Q: What surface of the target does this antibody Fv cover?

A: The target is a DUF7336 domain-containing protein from Acidobacteriota. The Fv lies along an exposed strand and reaches onto neighbouring helices and loops, covering a mix of charged and nonpolar side chains. The complexes discussed here are computer models, and every binding outcome is a prediction drawn from them, not a measurement.

Q: The target sequence is: MDIVYLLWYVSERENEEDTELLIGVYLSEANARDAISRLNVQPGFVDYPEGFEIHPYKIGQDHWTEGFVRIAEDQVP

The starting Fv is: VH: QVQLVQSGAEVKKPGSSVKVSCKVSGGTFGNYYLNWVRQAPGQGLEWMGRIFPSADDTNYAQKFQGRVTITADESTSTAYMELSSLRSEDTAVYYCARPHHRRPWDIWGQGTMVTVSS VL: DIQMTQSPSSLSASVGDRVTITCQASQDIGNSLNWYQHKPGKAPNLLISDRKKLQTGVPSRFSGSGSGTHFTFTISSLQPEDIATYYCQHVDYSNRATFGQGTKLEIK

The predicted pose of the binder on its target:
Amino acid sequence: MDIVYLLWYVSERENEEDTELLIGVYLSEANARDAISRLNVQPGFVDYPEGFEIHPYKIGQDHWTEGFVRIAEDQVP
Amino acid sequence: QVQLVQSGAEVKKPGSSVKVSCKVSGGTFGNYYLNWVRQAPGQGLEWMGRIFPSADDTNYAQKFQGRVTITADESTSTAYMELSSLRSEDTAVYYCARPHHRRPWDIWGQGTMVTVSS
Amino acid sequence: DIQMTQSPSSLSASVGDRVTITCQASQDIGNSLNWYQHKPGKAPNLLISDRKKLQTGVPSRFSGSGSGTHFTFTISSLQPEDIATYYCQHVDYSNRATFGQGTKLEIK
């Protein structure tokens, strides 16, 4: 199976849920790291460059294979 | 709550292999990095490797390359670490760890003592 | 590979003392440095992420600072329950990790 690399940016907010941005989809980890280099000097990203994460993804495969349960007592994990 | 529950303590002879399990309950399994860390007596914490289960994507510390194999079974939400060619220096407590939401590893298993005795 | 070096290797201090532990990275790691507390018989406990972010439930006497290659962990007023070994850790964008060798903290 072909593997691609998703570059995410996760930003923690003290009074809100974390934000997640899909920056892009790349053919290699090296390409994703190049994108980090382009972005980590830009406004916002420069202040919190550790928010980048690279996740491998198999094309044509479900990456969420389980159900979920809503838990009413905590709306902010 | 997400919990990591590891298999029980093991006693092994030099030259054999050990396979430690780490079951994730109370949360999702496949789209989070899961890490293996050990601590030998009198020594510090040592990262061994990690897996991203949904992609079966692994990466190992250079020290363990060739001796460690990390796998995952999504149907049971369980990761495994197998260490081969055991030596007495491999006597340690082995931990699994992962993030709740982000990169910092805030969720740890209880640890598995592996004793290698000649 | 990135090396993480902690100082000191061990430390004795009295209750109420200010305790400082340093961590030095072999190359610039930005802010990507975490601090753990590890007590015998327990799993490691994450105290501080990304050089200074205090984790939920962690007392405010713990703090972190630094960036690049030099990082500092501080306990402003040492308490008896703070006896542990402390580790710094770097995790890169692809979840490769390195721990410092640890600092064993004891009460006089």

How do we tell their residues apart?

A: HC and LC mark the binder's heavy and light chains, and residues without either label belong to the target. Numbering is sequential along each chain, not an antibody scheme. Each mutant is made from, and compared with, the current lead, initially the starting Fv.

Q: What does LC S94H, in CDR-L3, do?

A: It ranks worse and is dropped. The serine hydrogen-bonds to E29 and R33 on a target helix. A histidine ring may be too bulky to take over from that small hydroxyl, but the mutant cannot be placed reliably, so its contacts are unknown.

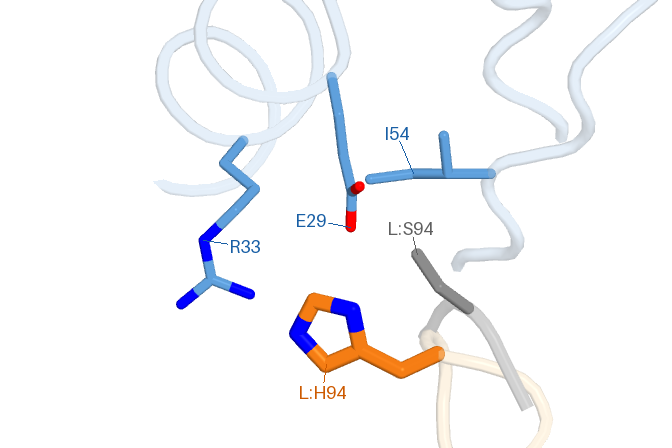
LC S94H with target E29, R33 and I54, showing the old side chain in gray, the new one in orange and target residues in blue. The close-ups each come from a single predicted structure, whose polar contacts are dashed; the text follows the consensus of the predictions, so the two can differ.

Q: And HC F29Y, in CDR-H1?

A: Predicted binding is essentially unchanged, so the current lead stays. Neither ring makes steady contact with the target. Elsewhere, HC R103 loses a backbone hydrogen bond to E53, at no evident cost.

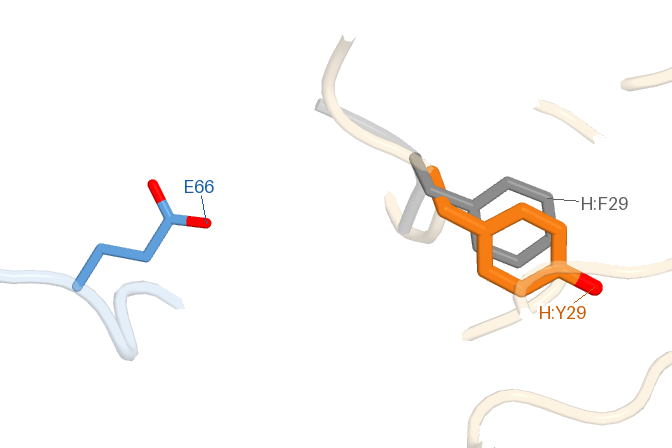
HC F29Y with target E66.

Q: How does LC S32A, in CDR-L1, fare?

A: It is predicted to be harmless, but brings no gain and is not kept. Serine and alanine both only graze E50, suggesting that the hydroxyl contributes little. The backbone bond from HC R103 to E53 disappears here too.

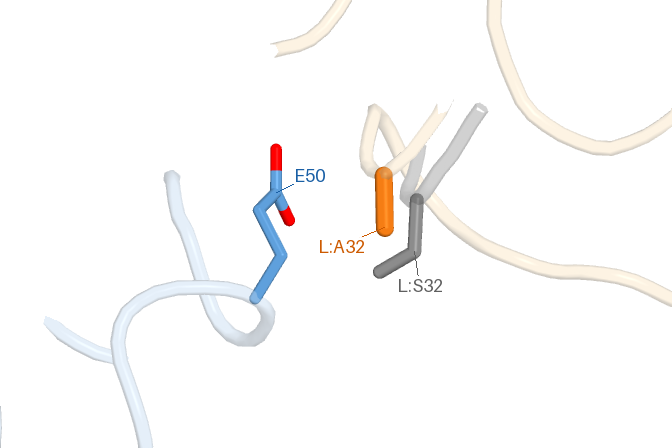
LC S32A with target E50.

Q: What about HC F52L, in CDR-H2?

A: It ranks far worse and is discarded. The phenylalanine rests against H55 and P56 on the target strand, whereas the leucine mutant has no dependable binding pose. A flat aromatic face suits histidine and proline rings, and branched leucine probably cannot reproduce that fit despite being hydrophobic.

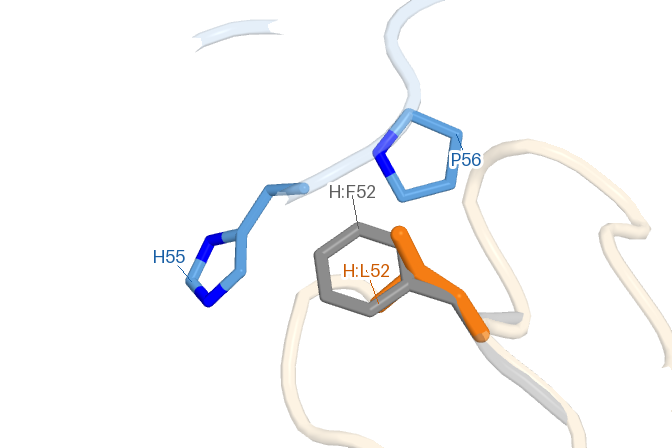
HC F52L, overlaid on the current lead's pose, with target H55 and P56.

Q: What happens with LC N31R, in CDR-L1?

A: The modelled interaction stays about as strong, and asparagine is retained. Both side chains lie against E50, and arginine also reaches the backbone of D47 with a hydrogen bond. The cost of immobilising a long, flexible side chain may offset that bond.

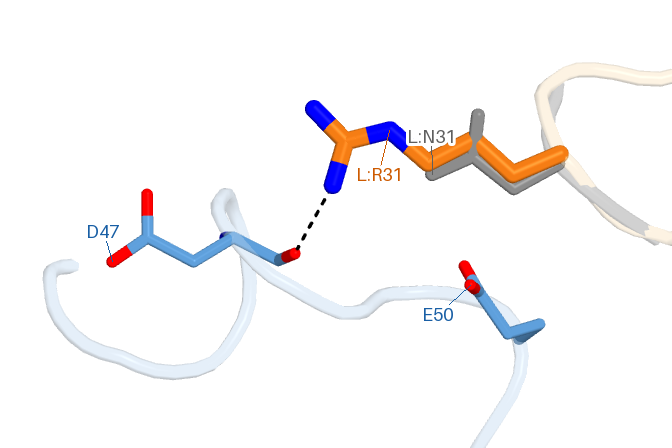
LC N31R with target D47 and E50.

Q: And HC D56S, in CDR-H2?

A: It ranks about level and is not adopted. The aspartate has no consistent target contact, and serine merely brushes K58, so this position appears peripheral.

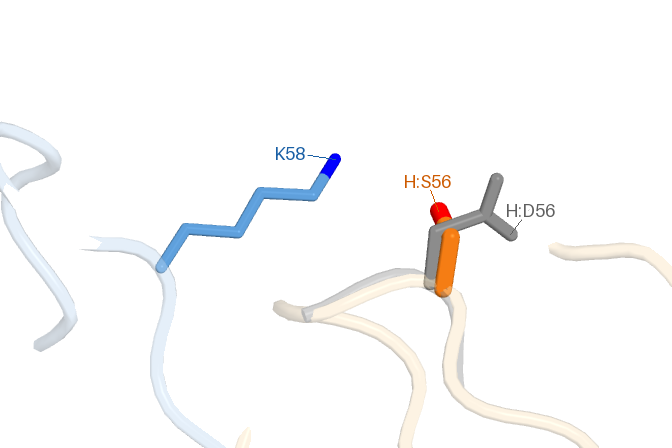
HC D56S with target K58.

Q: In the same loop, what does HC S54N do?

A: Predicted binding is about the same, so serine stays. It only skims K58, Q61 and H63, while asparagine sits against Y57 and H63 and hydrogen-bonds to H63 and the K58 backbone. HC F52 also gains contact with Y57. The contacts do not explain why this fuller interface brings no benefit.

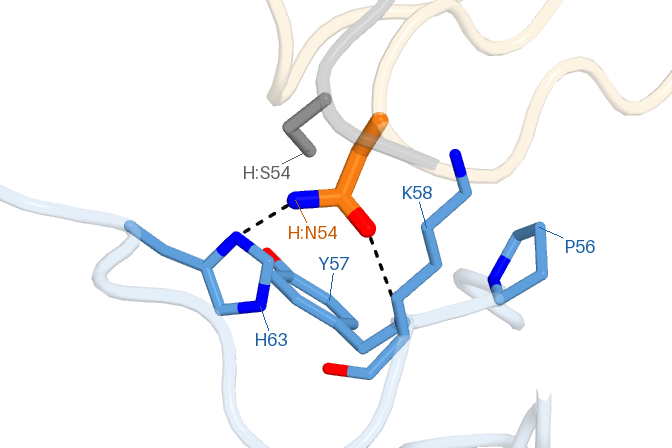
HC S54N with target P56, Y57, K58 and H63.

Q: How about HC H101K, in CDR-H3?

A: Predicted binding is improved, and this mutant becomes the current lead. Histidine has no steady contact, whereas lysine donates a hydrogen bond to the backbone of E16. Its reach and positive charge plausibly suit this acidic stretch of the target, though removing the histidine ring could also matter.

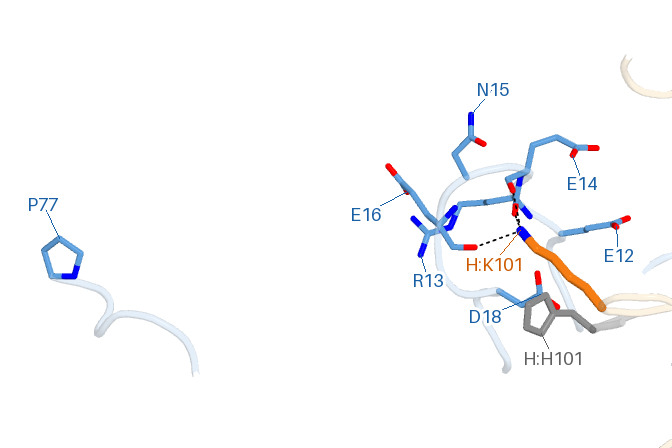
HC H101K with target residues including E12, E14, E16 and D18.

Q: What comes of HC N31D, in CDR-H1?

A: It ranks better and joins HC H101K in the current lead. Asparagine hydrogen-bonds to the backbone of H63, while aspartate bonds to its side chain and nestles against it. A carboxylate is a good acceptor for a histidine NH, which may account for the gain, even though HC S54 loses its own bond to H63.

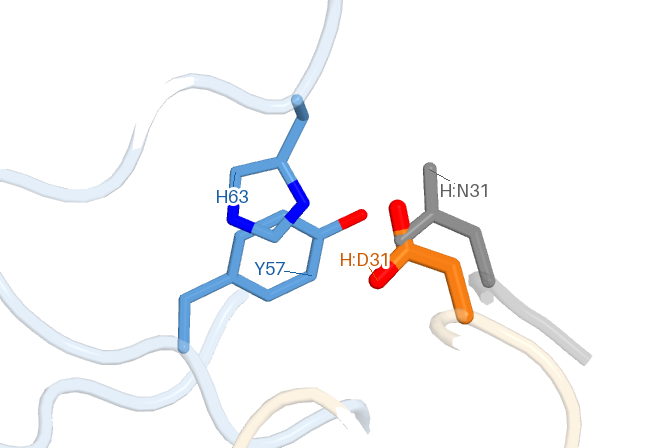
HC N31D with target Y57 and H63.

Q: What does HC F52L do on this background?

A: Predicted binding is again greatly reduced, and phenylalanine stays. With the ring that covers H55 and P56 replaced, no trustworthy pose emerges. The same result on two backgrounds strengthens the case for an aromatic anchor here.

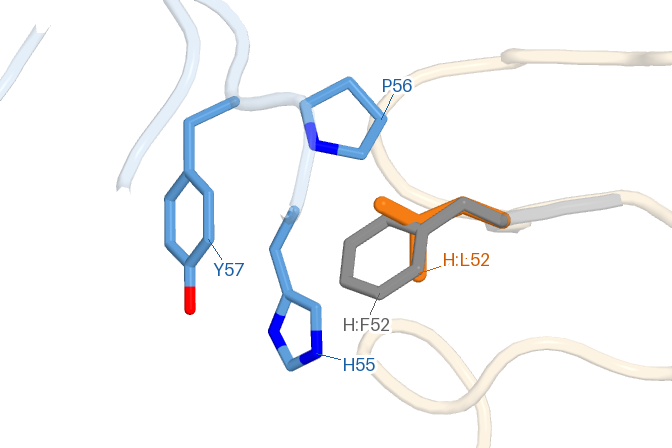
HC F52L, overlaid on the current lead's pose, with target H55, P56 and Y57.

Q: And HC D31H, back in CDR-H1?

A: It is predicted to be neutral, so aspartate is kept. Histidine preserves both the hydrogen bond and the packing with H63, and also leans on Y57. Negative charge therefore seems unnecessary, and engaging the H63 side chain may be what the two have in common.

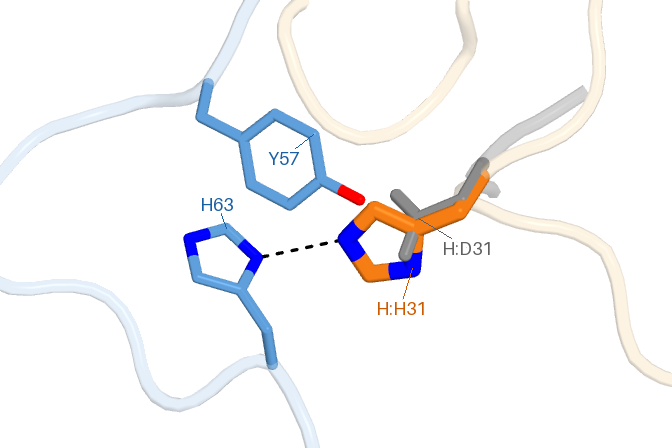
HC D31H with target Y57 and H63.

Q: How does HC S54I, in CDR-H2, compare?

A: It ranks about the same and is set aside. In the current lead, the serine makes a backbone hydrogen bond to Q61, while isoleucine instead presses against Y57 and H63. With serine, asparagine and isoleucine all tolerated, the position shows little preference for polar or nonpolar chemistry.

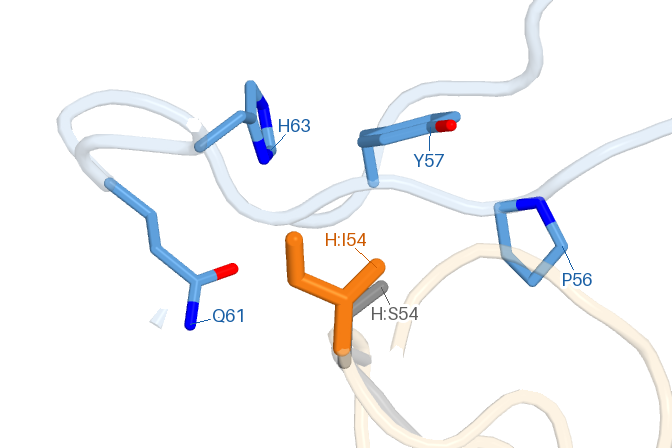
HC S54I with target P56, Y57, Q61 and H63.

Q: What about LC R96G, in CDR-L3?

A: The modelled interaction gets much weaker, so arginine remains. It forms a salt bridge with E29, despite lying near the positive R33. The glycine mutant cannot be positioned with confidence. Losing the bridge is a likely cause, and glycine may also loosen the loop.

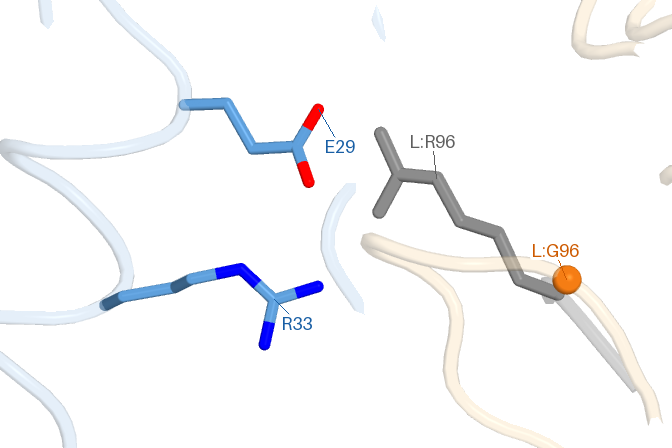
LC R96G, overlaid on the current lead's pose, with target E29 and R33.

Q: And HC K101G, in CDR-H3?

A: Predicted binding is roughly unchanged, and lysine is carried on. In this lead's model it only just reaches D18, and glycine has no stable contact. That argues against the E16 bond or the charge being essential, so the earlier gain may owe more to removing histidine.

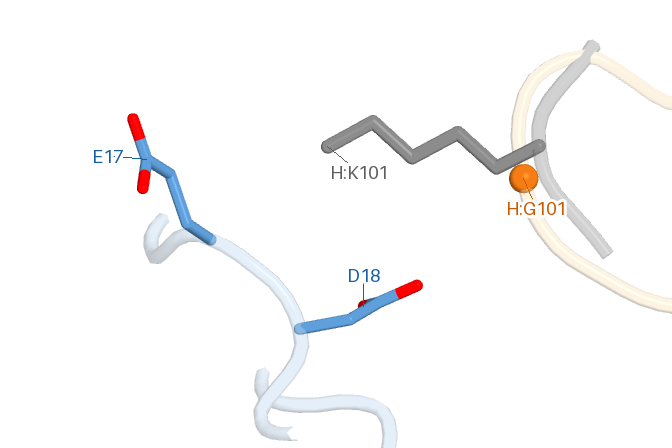
HC K101G with target E17 and D18.

Q: What does its neighbour's mutation, HC R102Y, do?

A: It is predicted to be helpful and enters the current lead. Arginine lies against V10, E53 and H55 and forms a salt bridge with E20. Tyrosine settles across V10, S11, E12, D18 and E20, hydrogen-bonding to D18 and E20. Its ring probably fits this patch of strand and loop while keeping a donor among the carboxylates. The gain comes despite the loss of the LC K53 salt bridge to E12 and the LC S94 bond to R33.

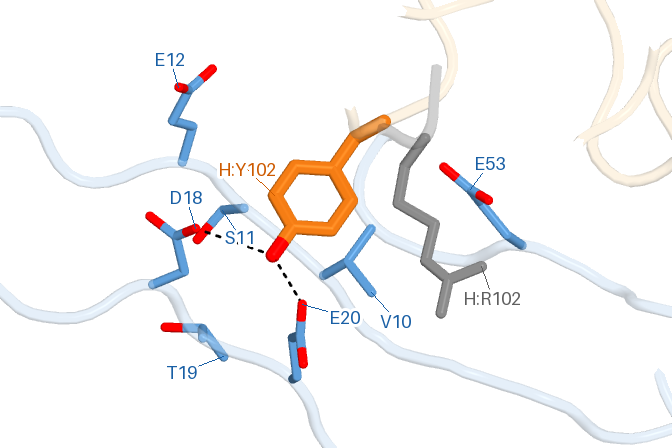
HC R102Y with target residues including V10, S11, E12, D18, E20 and E53.

Q: How does HC K101F fare beside that tyrosine?

A: It ranks far worse and is rejected. In the current lead, lysine now forms salt bridges with E12 and D18. Phenylalanine gives these up to touch V10, and HC Y102 loses its packing with S11 and E12 and its bond to E20. New contacts from HC Y33 and LC D50 do not compensate. Since glycine is tolerated on the earlier background, the harm may come from a bulky ring disturbing the loop as well as from the lost bridges.

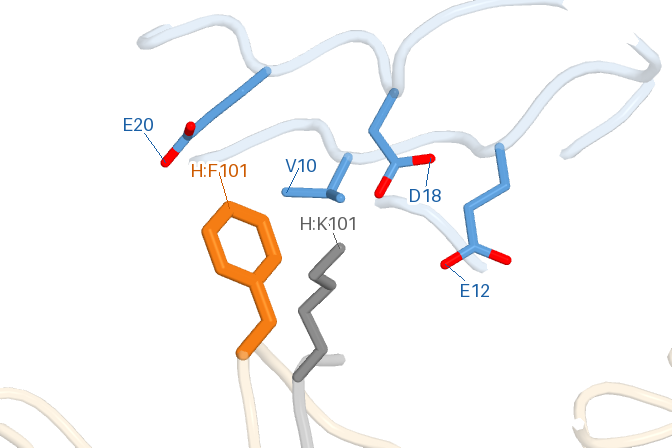
HC K101F with target V10, E12, D18 and E20.

Q: And HC Y102L, in the same loop?

A: The modelled interaction gets weaker, so tyrosine stays. Leucine contacts W8 and V10 but cannot replace the hydrogen bonds to D18 and E20. HC K101 also loses its bridge to D18, HC R103 its bond to the target's F52 backbone, and LC N31 its bond to E50, although HC D31 gains contacts with Y57 and H63. Tyrosine and arginine can both engage acidic residues, which suggests that hydrophobic contact alone is a poorer match here.

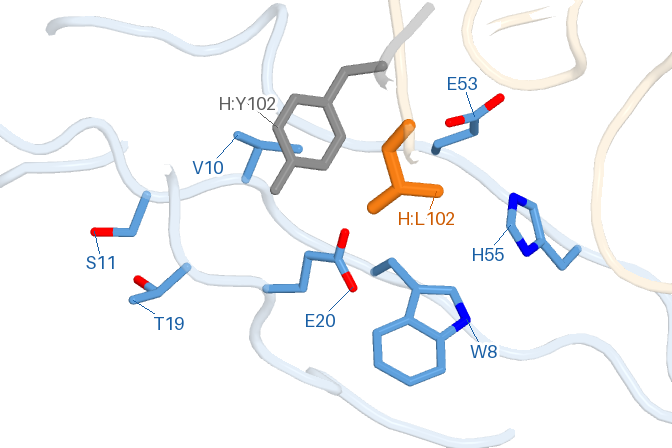
HC Y102L with target residues including W8, V10, S11 and E20.

Q: Which design comes out best overall?

A: The one carrying HC N31D/H101K/R102Y, with the light chain unaltered. It ranks far better than the start, and its interface is predicted with confidence.

Its sequence is: VH: QVQLVQSGAEVKKPGSSVKVSCKVSGGTFGDYYLNWVRQAPGQGLEWMGRIFPSADDTNYAQKFQGRVTITADESTSTAYMELSSLRSEDTAVYYCARPHKYRPWDIWGQGTMVTVSS VL: DIQMTQSPSSLSASVGDRVTITCQASQDIGNSLNWYQHKPGKAPNLLISDRKKLQTGVPSRFSGSGSGTHFTFTISSLQPEDIATYYCQHVDYSNRATFGQGTKLEIK

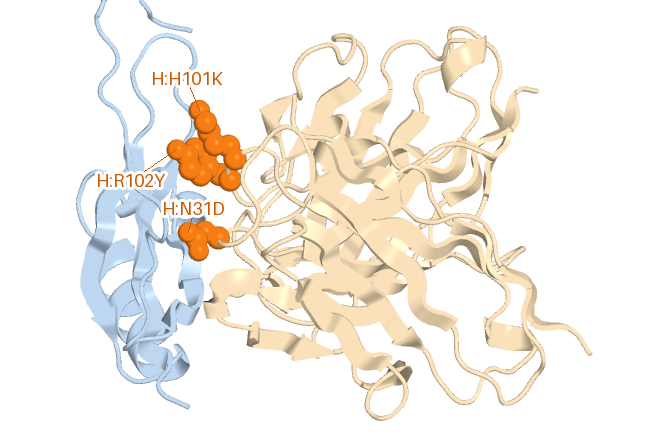
The whole final complex, with the target in pale blue, the binder in pale orange and the side chains that differ from the start as orange spheres.

Q: So what does this target want from a binder?

A: Along the exposed strand, the predictions favor an aromatic ring at HC 52, over H55 and P56. Around it, HC Y33 and LC Y93 hydrogen-bond to the I54 backbone, and HC R103 to the backbone of target E50 and F52, though no mutant tests those binder positions. At the helix bearing E29, they favor a small hydrogen-bonding residue at LC 94 and arginine at LC 96.

For the acidic patch of E12, D18 and E20, they favor tyrosine at HC 102, combining a ring with a donor, beside a flexible lysine at HC 101. Aspartate or histidine suits HC 31, although its contact with H63 does not persist in the final model. HC 29, 54 and 56 and LC 31 and 32 accept the substitutions tried, but extra contacts there bring no predicted gain.

The predictions argue against leucine at HC 52 or 102, a bulky ring at HC 101 or LC 94, and stripping the side chain from LC 96.